The target was the KH-like domain of the GTPase Der from Heliobacterium modesticaldum.

Target sequence: RRISTSVLNELLADIQRVTPAPTDRGRRLKILFVTQTAVKPPTFVFFVNDEDLFHFSYRRHVENRFRETFGFEGVPMRFFIRERE

Starting nanobody (VHH), numbered sequentially along the chain: QVQLQESGGGLVEAGGSLRLSCLGSGLTFRILEYGWFRQAPGKEREFVASINRSSGTTNYADSVKGRFTISRDNAKNTVYLQMSSLKPEDTAVYYCAGRLRYGLVVWGQGTQVTVSS

Modelled complex:
Amino acid sequence: RRISTSVLNELLADIQRVTPAPTDRGRRLKILFVTQTAVKPPTFVFFVNDEDLFHFSYRRHVENRFRETFGFEGVPMRFFIRERE
Amino acid sequence: QVQLQESGGGLVEAGGSLRLSCLGSGLTFRILEYGWFRQAPGKEREFVASINRSSGTTNYADSVKGRFTISRDNAKNTVYLQMSSLKPEDTAVYYCAGRLRYGLVVWGQGTQVTVSS
Repeated sequence: RRISTSVLNELLADIQRVTPAPTDRGRRLKILFVTQTAVKPPTFVFFVNDEDLFHFSYRRHVENRFRETFGFEGVPMRFFIRERE
Repeated sequence: QVQLQESGGGLVEAGGSLRLSCLGSGLTFRILEYGWFRQAPGKEREFVASINRSSGTTNYADSVKGRFTISRDNAKNTVYLQMSSLKPEDTAVYYCAGRLRYGLVVWGQGTQVTVSS
């Protein structure tokens, strides 16, 4: 199943607004953009300011929000990260 | 390539303690963050604890705060999970994970922890 880039980025903005990422060493993760690159399995590429800040705890939060919102419960998803800073 | 191997699982009485270990091998300098996850029968895999390899910053799930402690020894390529005040609901297969660049994650095979009442 393919989700439009605009819908993905609306959710991404909401996630970060409602639950900001924690800081580490005085810096905060910013997830700038997301796009879907495959459907079998659903595969997403996230563009971030600093990948080291994308801790397991926040990554799990984002994954859960994507699963709940788009109906991917029990579906393997792949997340790839690129830095844009 | 990076590989992870858990050890230290077993059967323990409620209220007891257990220490899990995760040995990394291969290109372990590529690991940004170590994590522990667990999966109980019929449930999804859940986050337990994590530690950033370079900064040492830790995070814990609310269900384990104050009872579990994650630590690492970078010289030995090993991460630990010290579990205390164990409860039957902590029964699960525990997985070690390593977060690499580009969103890649490596997983260990898992180790069973069973807490009897």

Nothing was tested at the bench, and all structures and binding effects here are a model's predictions.

The first candidate carried Gly35→Leu in CDR1, where the glycine only grazed the target's Phe56. It ranked far lower than the starting design, which remained the current lead. The model could not place it on the target with confidence. A branched side chain here probably took up space needed by the Phe56 ring.

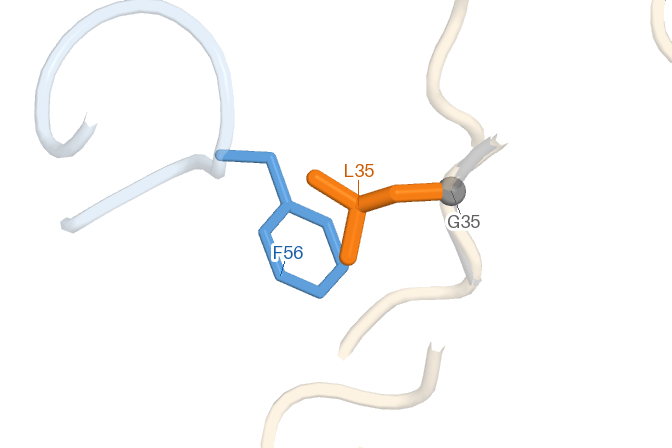
Gly35→Leu is overlaid on the earlier pose near the target's Phe56, with the old residue in gray, the new in orange and the target in blue. Dashes in these pictures mark polar contacts in a single prediction; the text goes by what most predictions agree on, which may be fewer bonds.

The next candidate combined Leu32→His in CDR1 with Arg99→Phe and Tyr102→Phe in CDR3. Leu32 had rested against the target's Glu51. Arg99 had hydrogen-bonded to the backbone of the target's Glu51, Asp52 and Phe54 and lain against its Phe56, while Tyr102 had used its own backbone to bond to the target's Glu51 and Ile81. This was a much poorer predicted binder, with no reliable pose. Phenylalanine cannot donate arginine's hydrogen bonds, which made position 99 a suspect, though the edits were not separated.

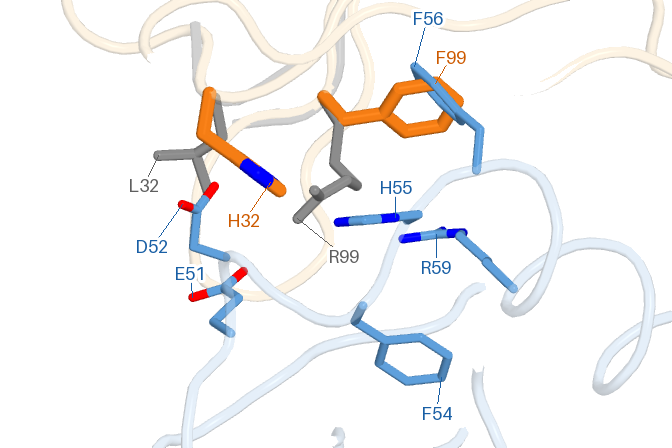
Arg99→Phe and Leu32→His are overlaid on the earlier pose beside the target's Glu51, Asp52, Phe54 and Phe56.

Phe29→Ser changed a CDR1 residue that had no consistent contact with the target. The candidate ranked higher and became the current lead. The serine made no consistent contact either, so the interface offered no explanation for the gain.

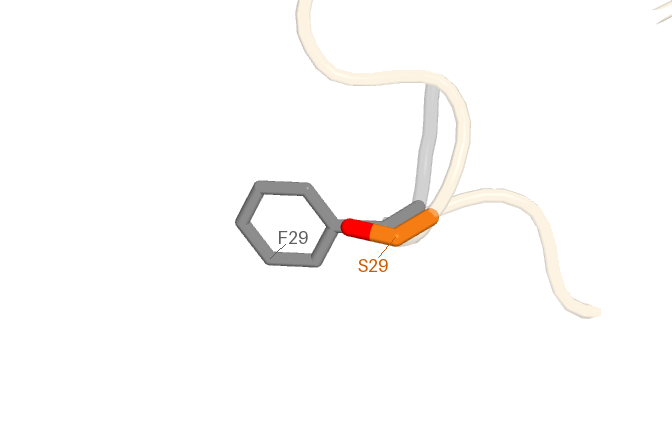
Phe29→Ser is shown with no target residue near enough to draw.

Arg99→Tyr replaced the arginine that bonded to the backbone of the target's Glu51, Asp52 and Phe54, and that in the current lead also formed a salt bridge with Asp52. The edit was predicted to diminish binding sharply. Tyrosine lay against the target's Phe54, Phe56 and Arg59, but of the backbone bonds it kept only that to Phe54. The binder's Leu32, Asn52 and Ser55 also lost contacts, although its Arg101 reached the target's Glu51. Aromatic packing apparently could not replace a charged group able to bond in several directions.

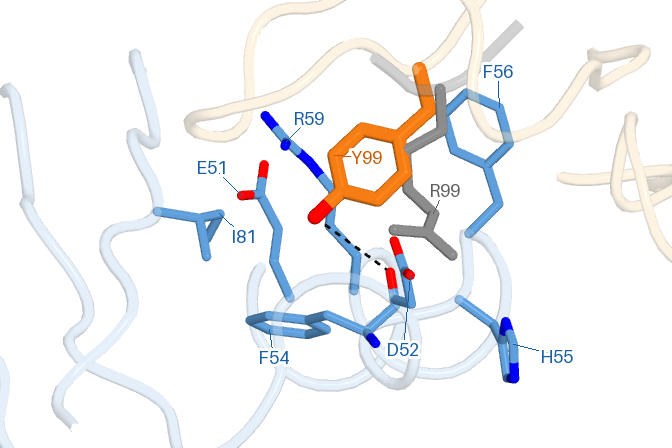
Arg99→Tyr is shown among the target's Glu51, Asp52, Phe54, Phe56 and Arg59.

Asn52→Pro in CDR2 was paired with Val105→Ile in CDR3. The asparagine had hydrogen-bonded to the target's Asp52, and the valine had touched the target's Phe56. The result was a better predicted binder, and both edits passed into the current lead. Isoleucine reached the target's Arg59 as well as Phe56. Proline only brushed the target's His55, and the binder's Asn59 lost its bond to that histidine. Broader packing or a stiffer CDR2 may have outweighed the lost bonds, but neither edit was tested alone.

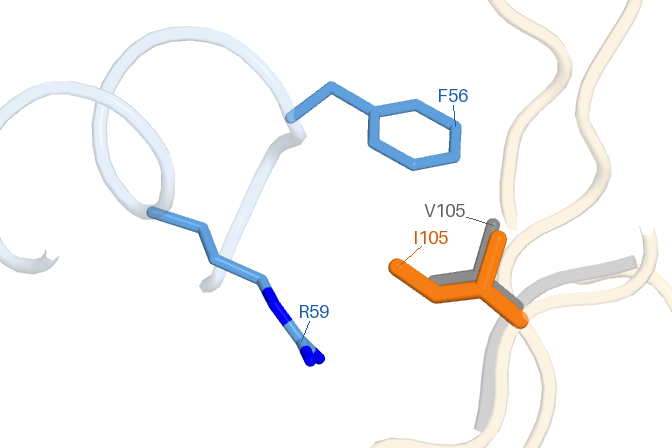
Val105→Ile is shown against the target's Phe56 and Arg59.

Gly35→Tyr, Pro52→Ala and Ser55→Leu altered residues in faint contact with the target's Phe56, His55 and Arg25, respectively. The candidate ranked far worse than the current lead, and its placement on the target was uncertain. As with leucine earlier, bulk at binder position 35 may have crowded Phe56, although the CDR2 edits could have contributed.

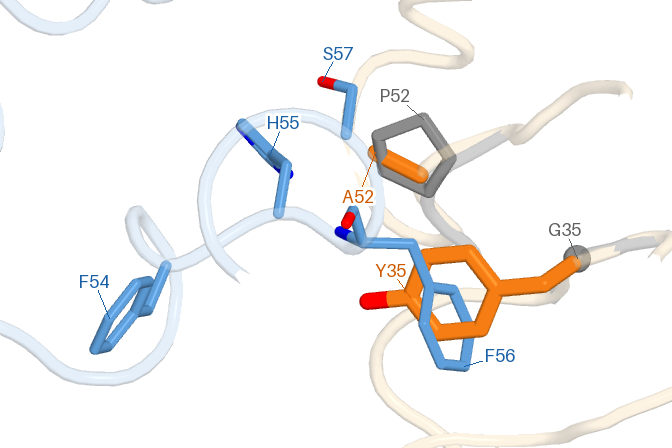
Gly35→Tyr and Pro52→Ala are overlaid on the earlier pose near the target's Phe54, His55, Phe56 and Ser57.

Another candidate joined Gly35→Ser with Gly103→Ala. Gly35 had sat at the edge of the target's Phe56, and the backbone of Gly103, in CDR3, had hydrogen-bonded to the target's Glu51 and Arg59. Together the edits were predicted to diminish binding greatly, and no dependable pose emerged. Both new side chains were small, suggesting that at least one site had almost no spare room or needed a backbone shape that glycine adopts most easily.

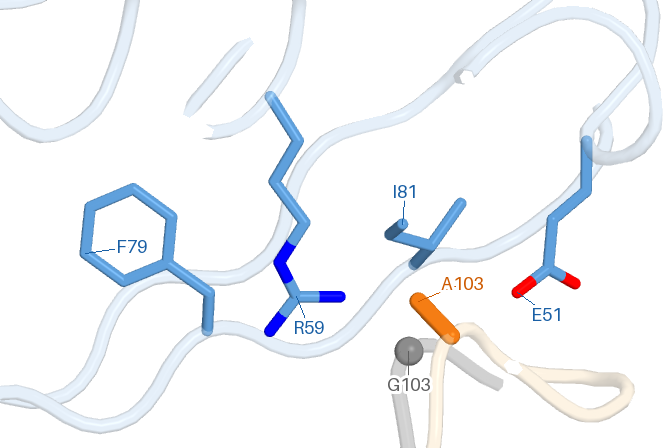
Gly103→Ala is overlaid on the earlier pose near the target's Glu51, Arg59, Phe79 and Ile81.

Leu104→Tyr changed the CDR3 residue lying against the target's Phe80. The candidate ranked about level with the current lead, and the edit was not kept. Tyrosine met the same ring, so an aliphatic or an aromatic side chain seemed to cover this strand residue equally well.

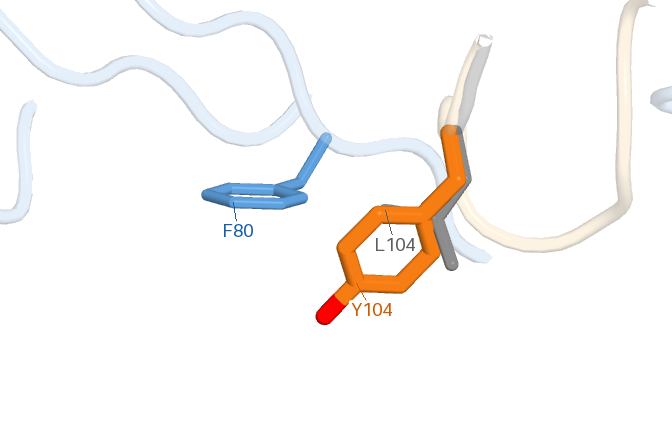
Leu104→Tyr is shown beside the target's Phe80.

Ser54→Arg in CDR2 came with Arg99→Ser and Arg101→Phe in CDR3. Ser54 had no regular target contact, Arg99 held the backbone of the target's Glu51, Asp52 and Phe54, and Arg101 formed a salt bridge with the target's Glu83. This candidate ranked far lower. Arg54 found no partner, Ser99 touched only the target's Phe56, and Phe101 leaned on the target's Glu51, which lost its contacts with the binder's Leu32 and Gly103. Stripping both CDR3 arginines from this acidic patch was the likely cause.

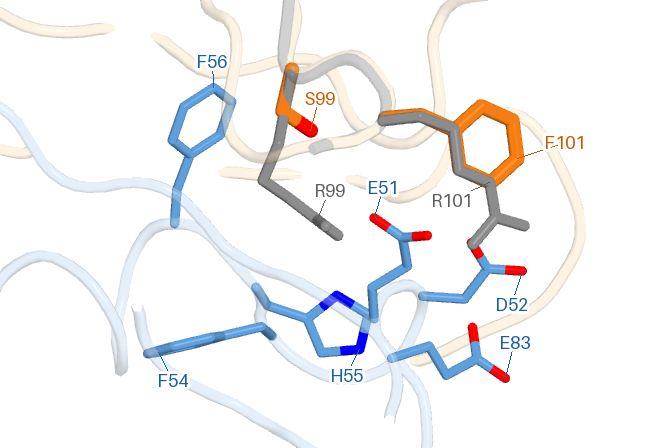
Arg99→Ser and Arg101→Phe are shown with the target's Glu51, Asp52, Phe54, Phe56 and Glu83.

Ser54→Arg was then tried alone, at a site with no lasting target contact. Predicted binding was essentially unchanged, and the current lead stayed. The arginine also failed to engage the target, which pointed to the CDR3 edits as the source of the preceding drop.

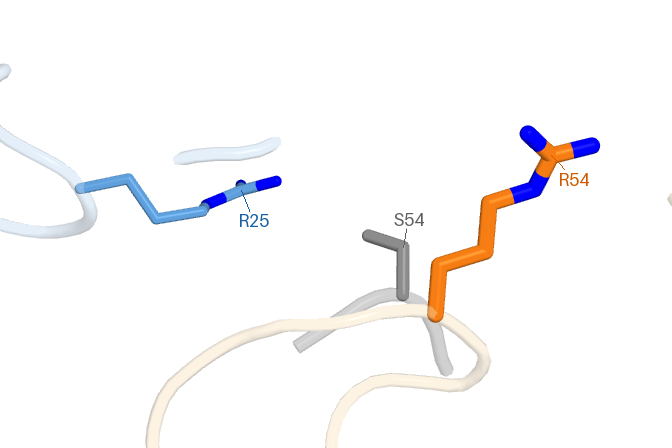
Ser54→Arg is shown near the target's Arg25.

The following candidate paired Ser54→Arg with Thr58→Lys, both at CDR2 positions that had not consistently touched the target. It ranked about the same as the current lead and was set aside. Arg54 just grazed the target's Arg25 and Lys58 stayed free, so the added positive charges seemed to have no acidic partner.

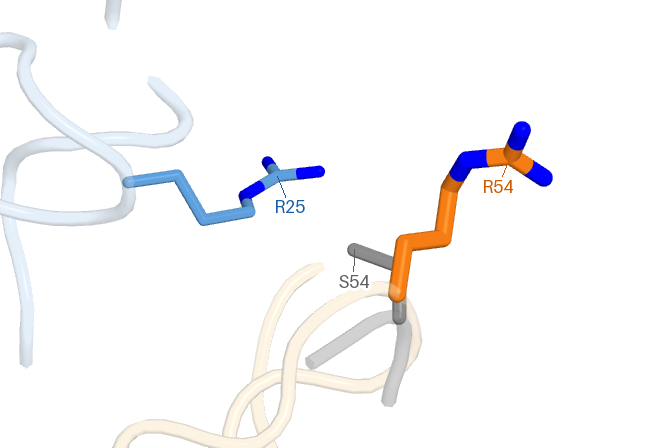
Ser54→Arg is shown with the target's Arg25.

Thr58→Lys on its own replaced the same unengaged threonine. The candidate was neither a better nor a poorer predicted binder, and it was not carried forward. Lysine again made no steady contact, consistent with a position outside the interface.

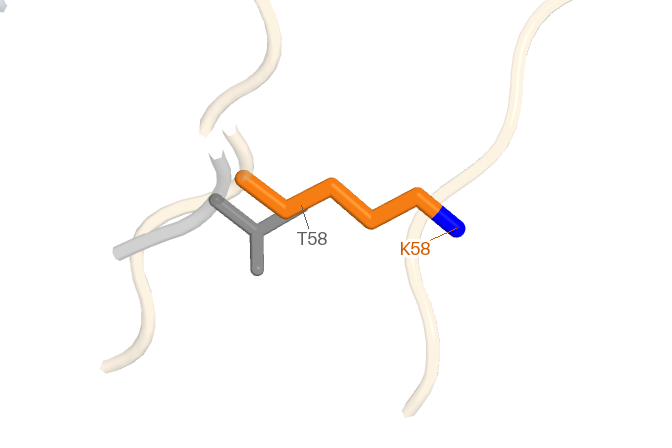
Thr58→Lys is shown with no target residue within drawing range.

Gly103→Tyr put a ring on the residue whose backbone bonded to the target's Glu51 and Arg59. It ranked much worse than the current lead. Tyrosine touched the target's Phe54, Phe56, Arg59 and Ile81 and bonded to the Phe54 backbone, but the glycine's bonds disappeared. So did the binder's Arg45 backbone bond to the target's Arg60, its Ala97 contact with Phe56 and its Arg101 salt bridge with Glu83, with Arg101 now touching Glu51. The ring seemed to gain its contacts by unseating the loop, in keeping with a site suited to glycine.

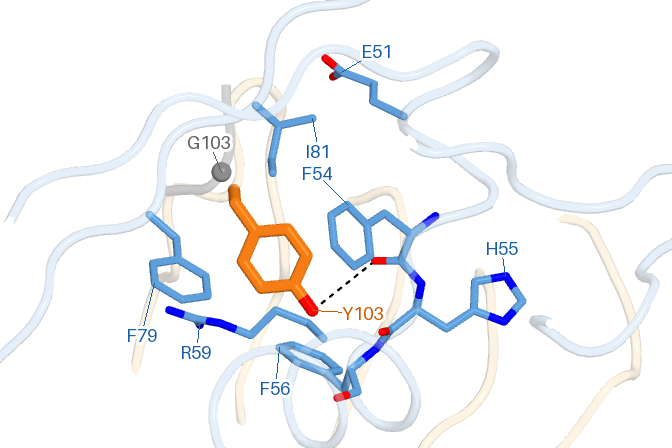
Gly103→Tyr is shown among the target's Glu51, Phe54, Phe56, Arg59 and Ile81.

Ser54→Arg, Leu104→Tyr and Ile105→Glu were made together. Ser54 had been free of the target, Leu104 had covered the target's Phe80, and Ile105 had lain against its Phe56 and Arg59. The combination was predicted to boost binding, and all three edits entered the current lead.

Arg54 remained free and Tyr104 stayed on Phe80. Glu105 kept the isoleucine's packing and added salt bridges to the target's helical Arg59 and Arg60, despite the like charge of the target's Glu63 nearby. The binder's Phe37 gained contact with Arg60 as its Arg45 lost the bond there, and its Arg99 gained a bond to the target's His55. Since the other two edits had each been neutral alone, the glutamate's charge pairing was the likeliest explanation, though it was not tested by itself.

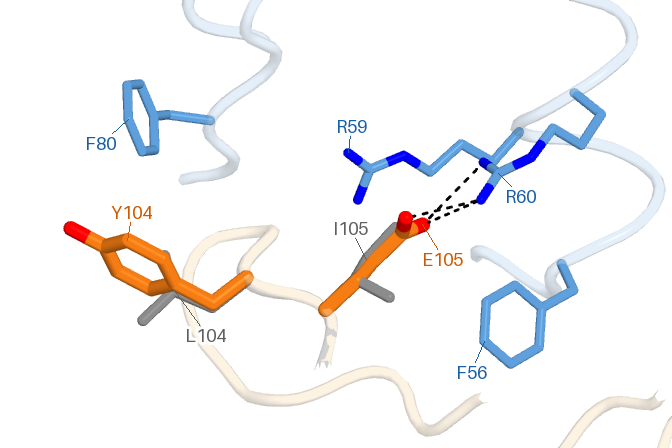
Ile105→Glu and Leu104→Tyr are shown with the target's Phe56, Arg59, Arg60 and Phe80.

Thr28→Val in CDR1 accompanied Tyr102→Arg and Glu105→Val. Thr28 had no settled contact. Tyr102 had bonded through its backbone to the target's Glu51 and Ile81 and rested on its Arg82, and Glu105 had paired with the target's Arg59 and Arg60. The candidate was a poorer predicted binder. Val28 stayed free, Arg102 kept the backbone bonds but left Arg82, and Val105 touched only the target's Phe56. The target's Glu51 lost the binder's Leu32 and Gly103, while the binder's Asn59 and Arg101 picked up some packing. The missing salt bridges, or a positive charge placed near Arg82, could account for the decline.

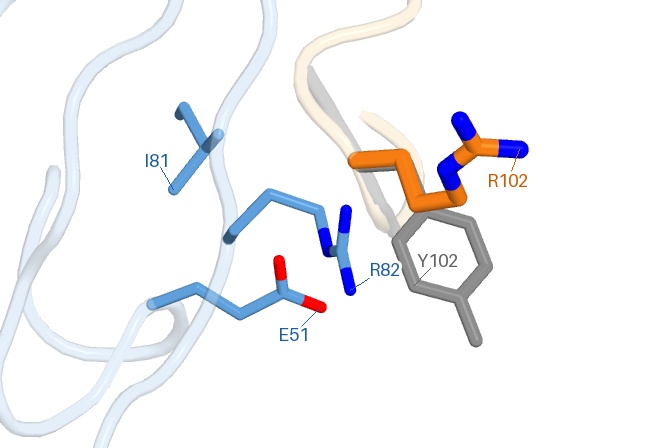
Tyr102→Arg is shown beside the target's Glu51, Ile81 and Arg82.

A further candidate carried Glu33→Tyr in CDR1, Arg101→His and Glu105→Tyr. Glu33 had lain against the target's His55 and Phe56 and bonded to the Phe56 backbone. Arg101 had formed salt bridges with the target's Glu51 and Glu83, and Glu105 with its Arg59 and Arg60. It ranked far below the current lead and yielded no trustworthy pose. Exchanging these charged side chains for rings probably removed much of the polar matching, but the damage could not be assigned to one edit.

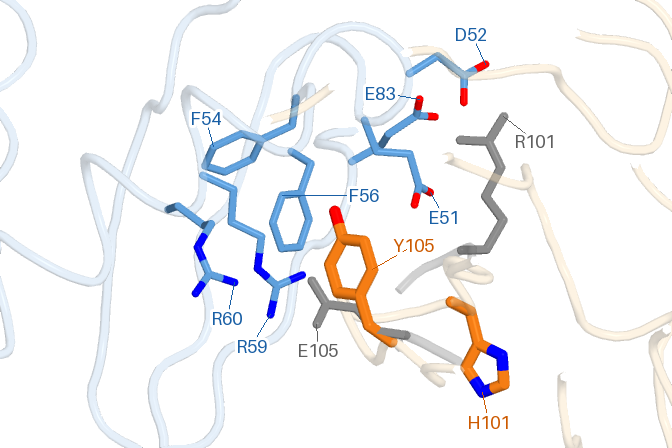
Glu105→Tyr and Arg101→His are shown near the target's Glu51, Phe56, Arg59, Arg60 and Glu83.

Arg99→Met replaced the side chain that bonded to the target's His55 and to the backbone of its Glu51, Asp52 and Phe54. The edit was predicted to diminish binding severely. Methionine lay against the target's His55 and Phe56 without making hydrogen bonds. The binder's Glu33 gained a bond to His55, but its Leu32 and Gly103 lost Glu51 and its Arg101 lost Glu83. A long, flexible chain was apparently not enough without arginine's guanidinium tip.

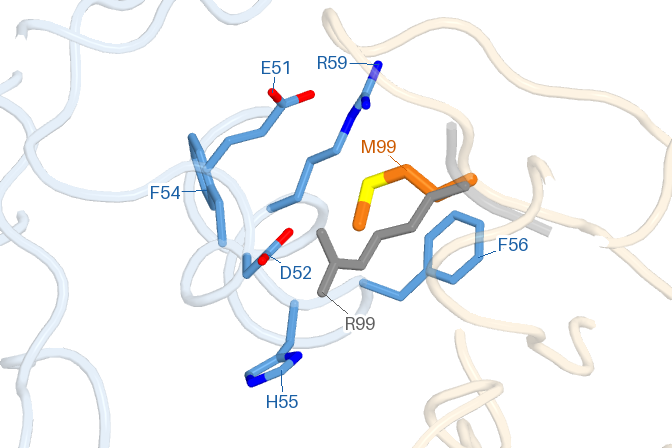
Arg99→Met is shown among the target's Glu51, Asp52, Phe54, His55 and Phe56.

Ala97→Ile, Arg99→Gly and Tyr104→Val all fell in CDR3. Ala97 had touched the target's Phe56, Arg99 had bonded along the target's Glu51 to His55 stretch, and Tyr104 had covered its Phe80. The candidate ranked far worse, and the model did not settle on a pose. Losing Arg99 might have sufficed, given its other replacements, and isoleucine may also have crowded Phe56.

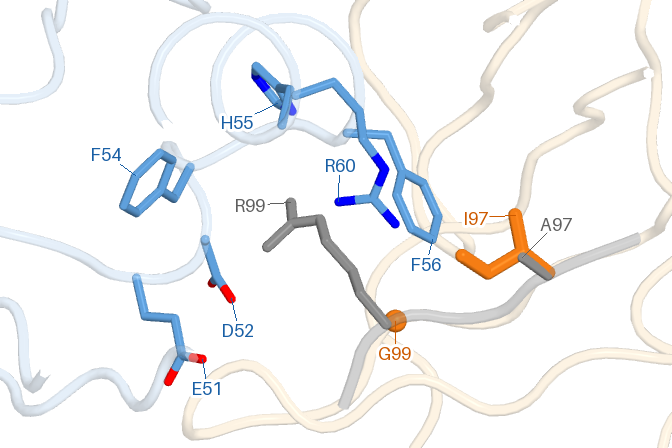
Arg99→Gly and Ala97→Ile are overlaid on the earlier pose near the target's Glu51, Asp52, Phe54, His55 and Phe56.

The best design overall carried Phe29→Ser, Asn52→Pro, Ser54→Arg, Leu104→Tyr and Val105→Glu, the last by way of isoleucine. It was a far better predicted binder than the starting nanobody, and its interface was modelled with confidence.

Final sequence: QVQLQESGGGLVEAGGSLRLSCLGSGLTSRILEYGWFRQAPGKEREFVASIPRRSGTTNYADSVKGRFTISRDNAKNTVYLQMSSLKPEDTAVYYCAGRLRYGYEVWGQGTQVTVSS

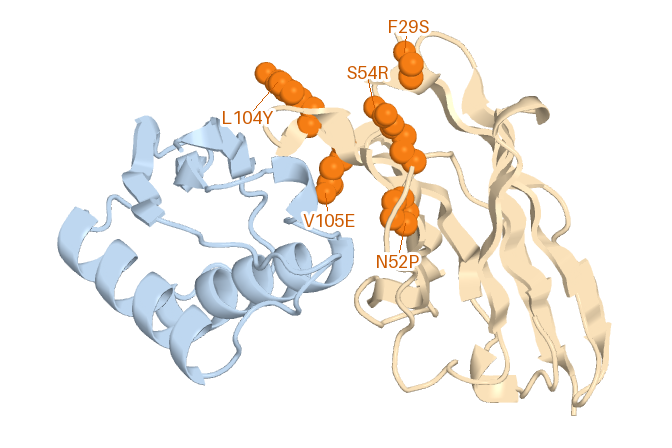
The whole final complex is shown with the target in pale blue, the binder in pale orange and the side chains that differ from the start as orange spheres.

The predictions favored a binder that enclosed the target's Phe56, using Glu33, Phe37, Phe47, Ser50, Ala97, Arg99 and Glu105, with glycine at position 35 apparently leaving room for the ring. They favored matched charges on either side. The binder's Arg99 bonded to the backbone of the target's Glu51, Asp52 and Phe54, its Arg101 paired with Glu51 and Glu83, and its Glu105 met Arg59 and Arg60. The backbones of the binder's Tyr102 and Gly103 held the loop against the target's Ile81, Glu51 and Arg59. Leucine or tyrosine served at binder position 104 over the target's Phe80, and positions 54 and 58 accepted basic residues with little effect.

The predictions argued most strongly against replacing the binder's Arg99 or adding side chains at Gly35 or Gly103. Removing the charges at binder positions 101 and 105 also looked unfavorable, though that was only tried alongside other edits. Extra aromatic packing was not favored where it cost the hydrogen bonds and salt bridges that seated CDR3.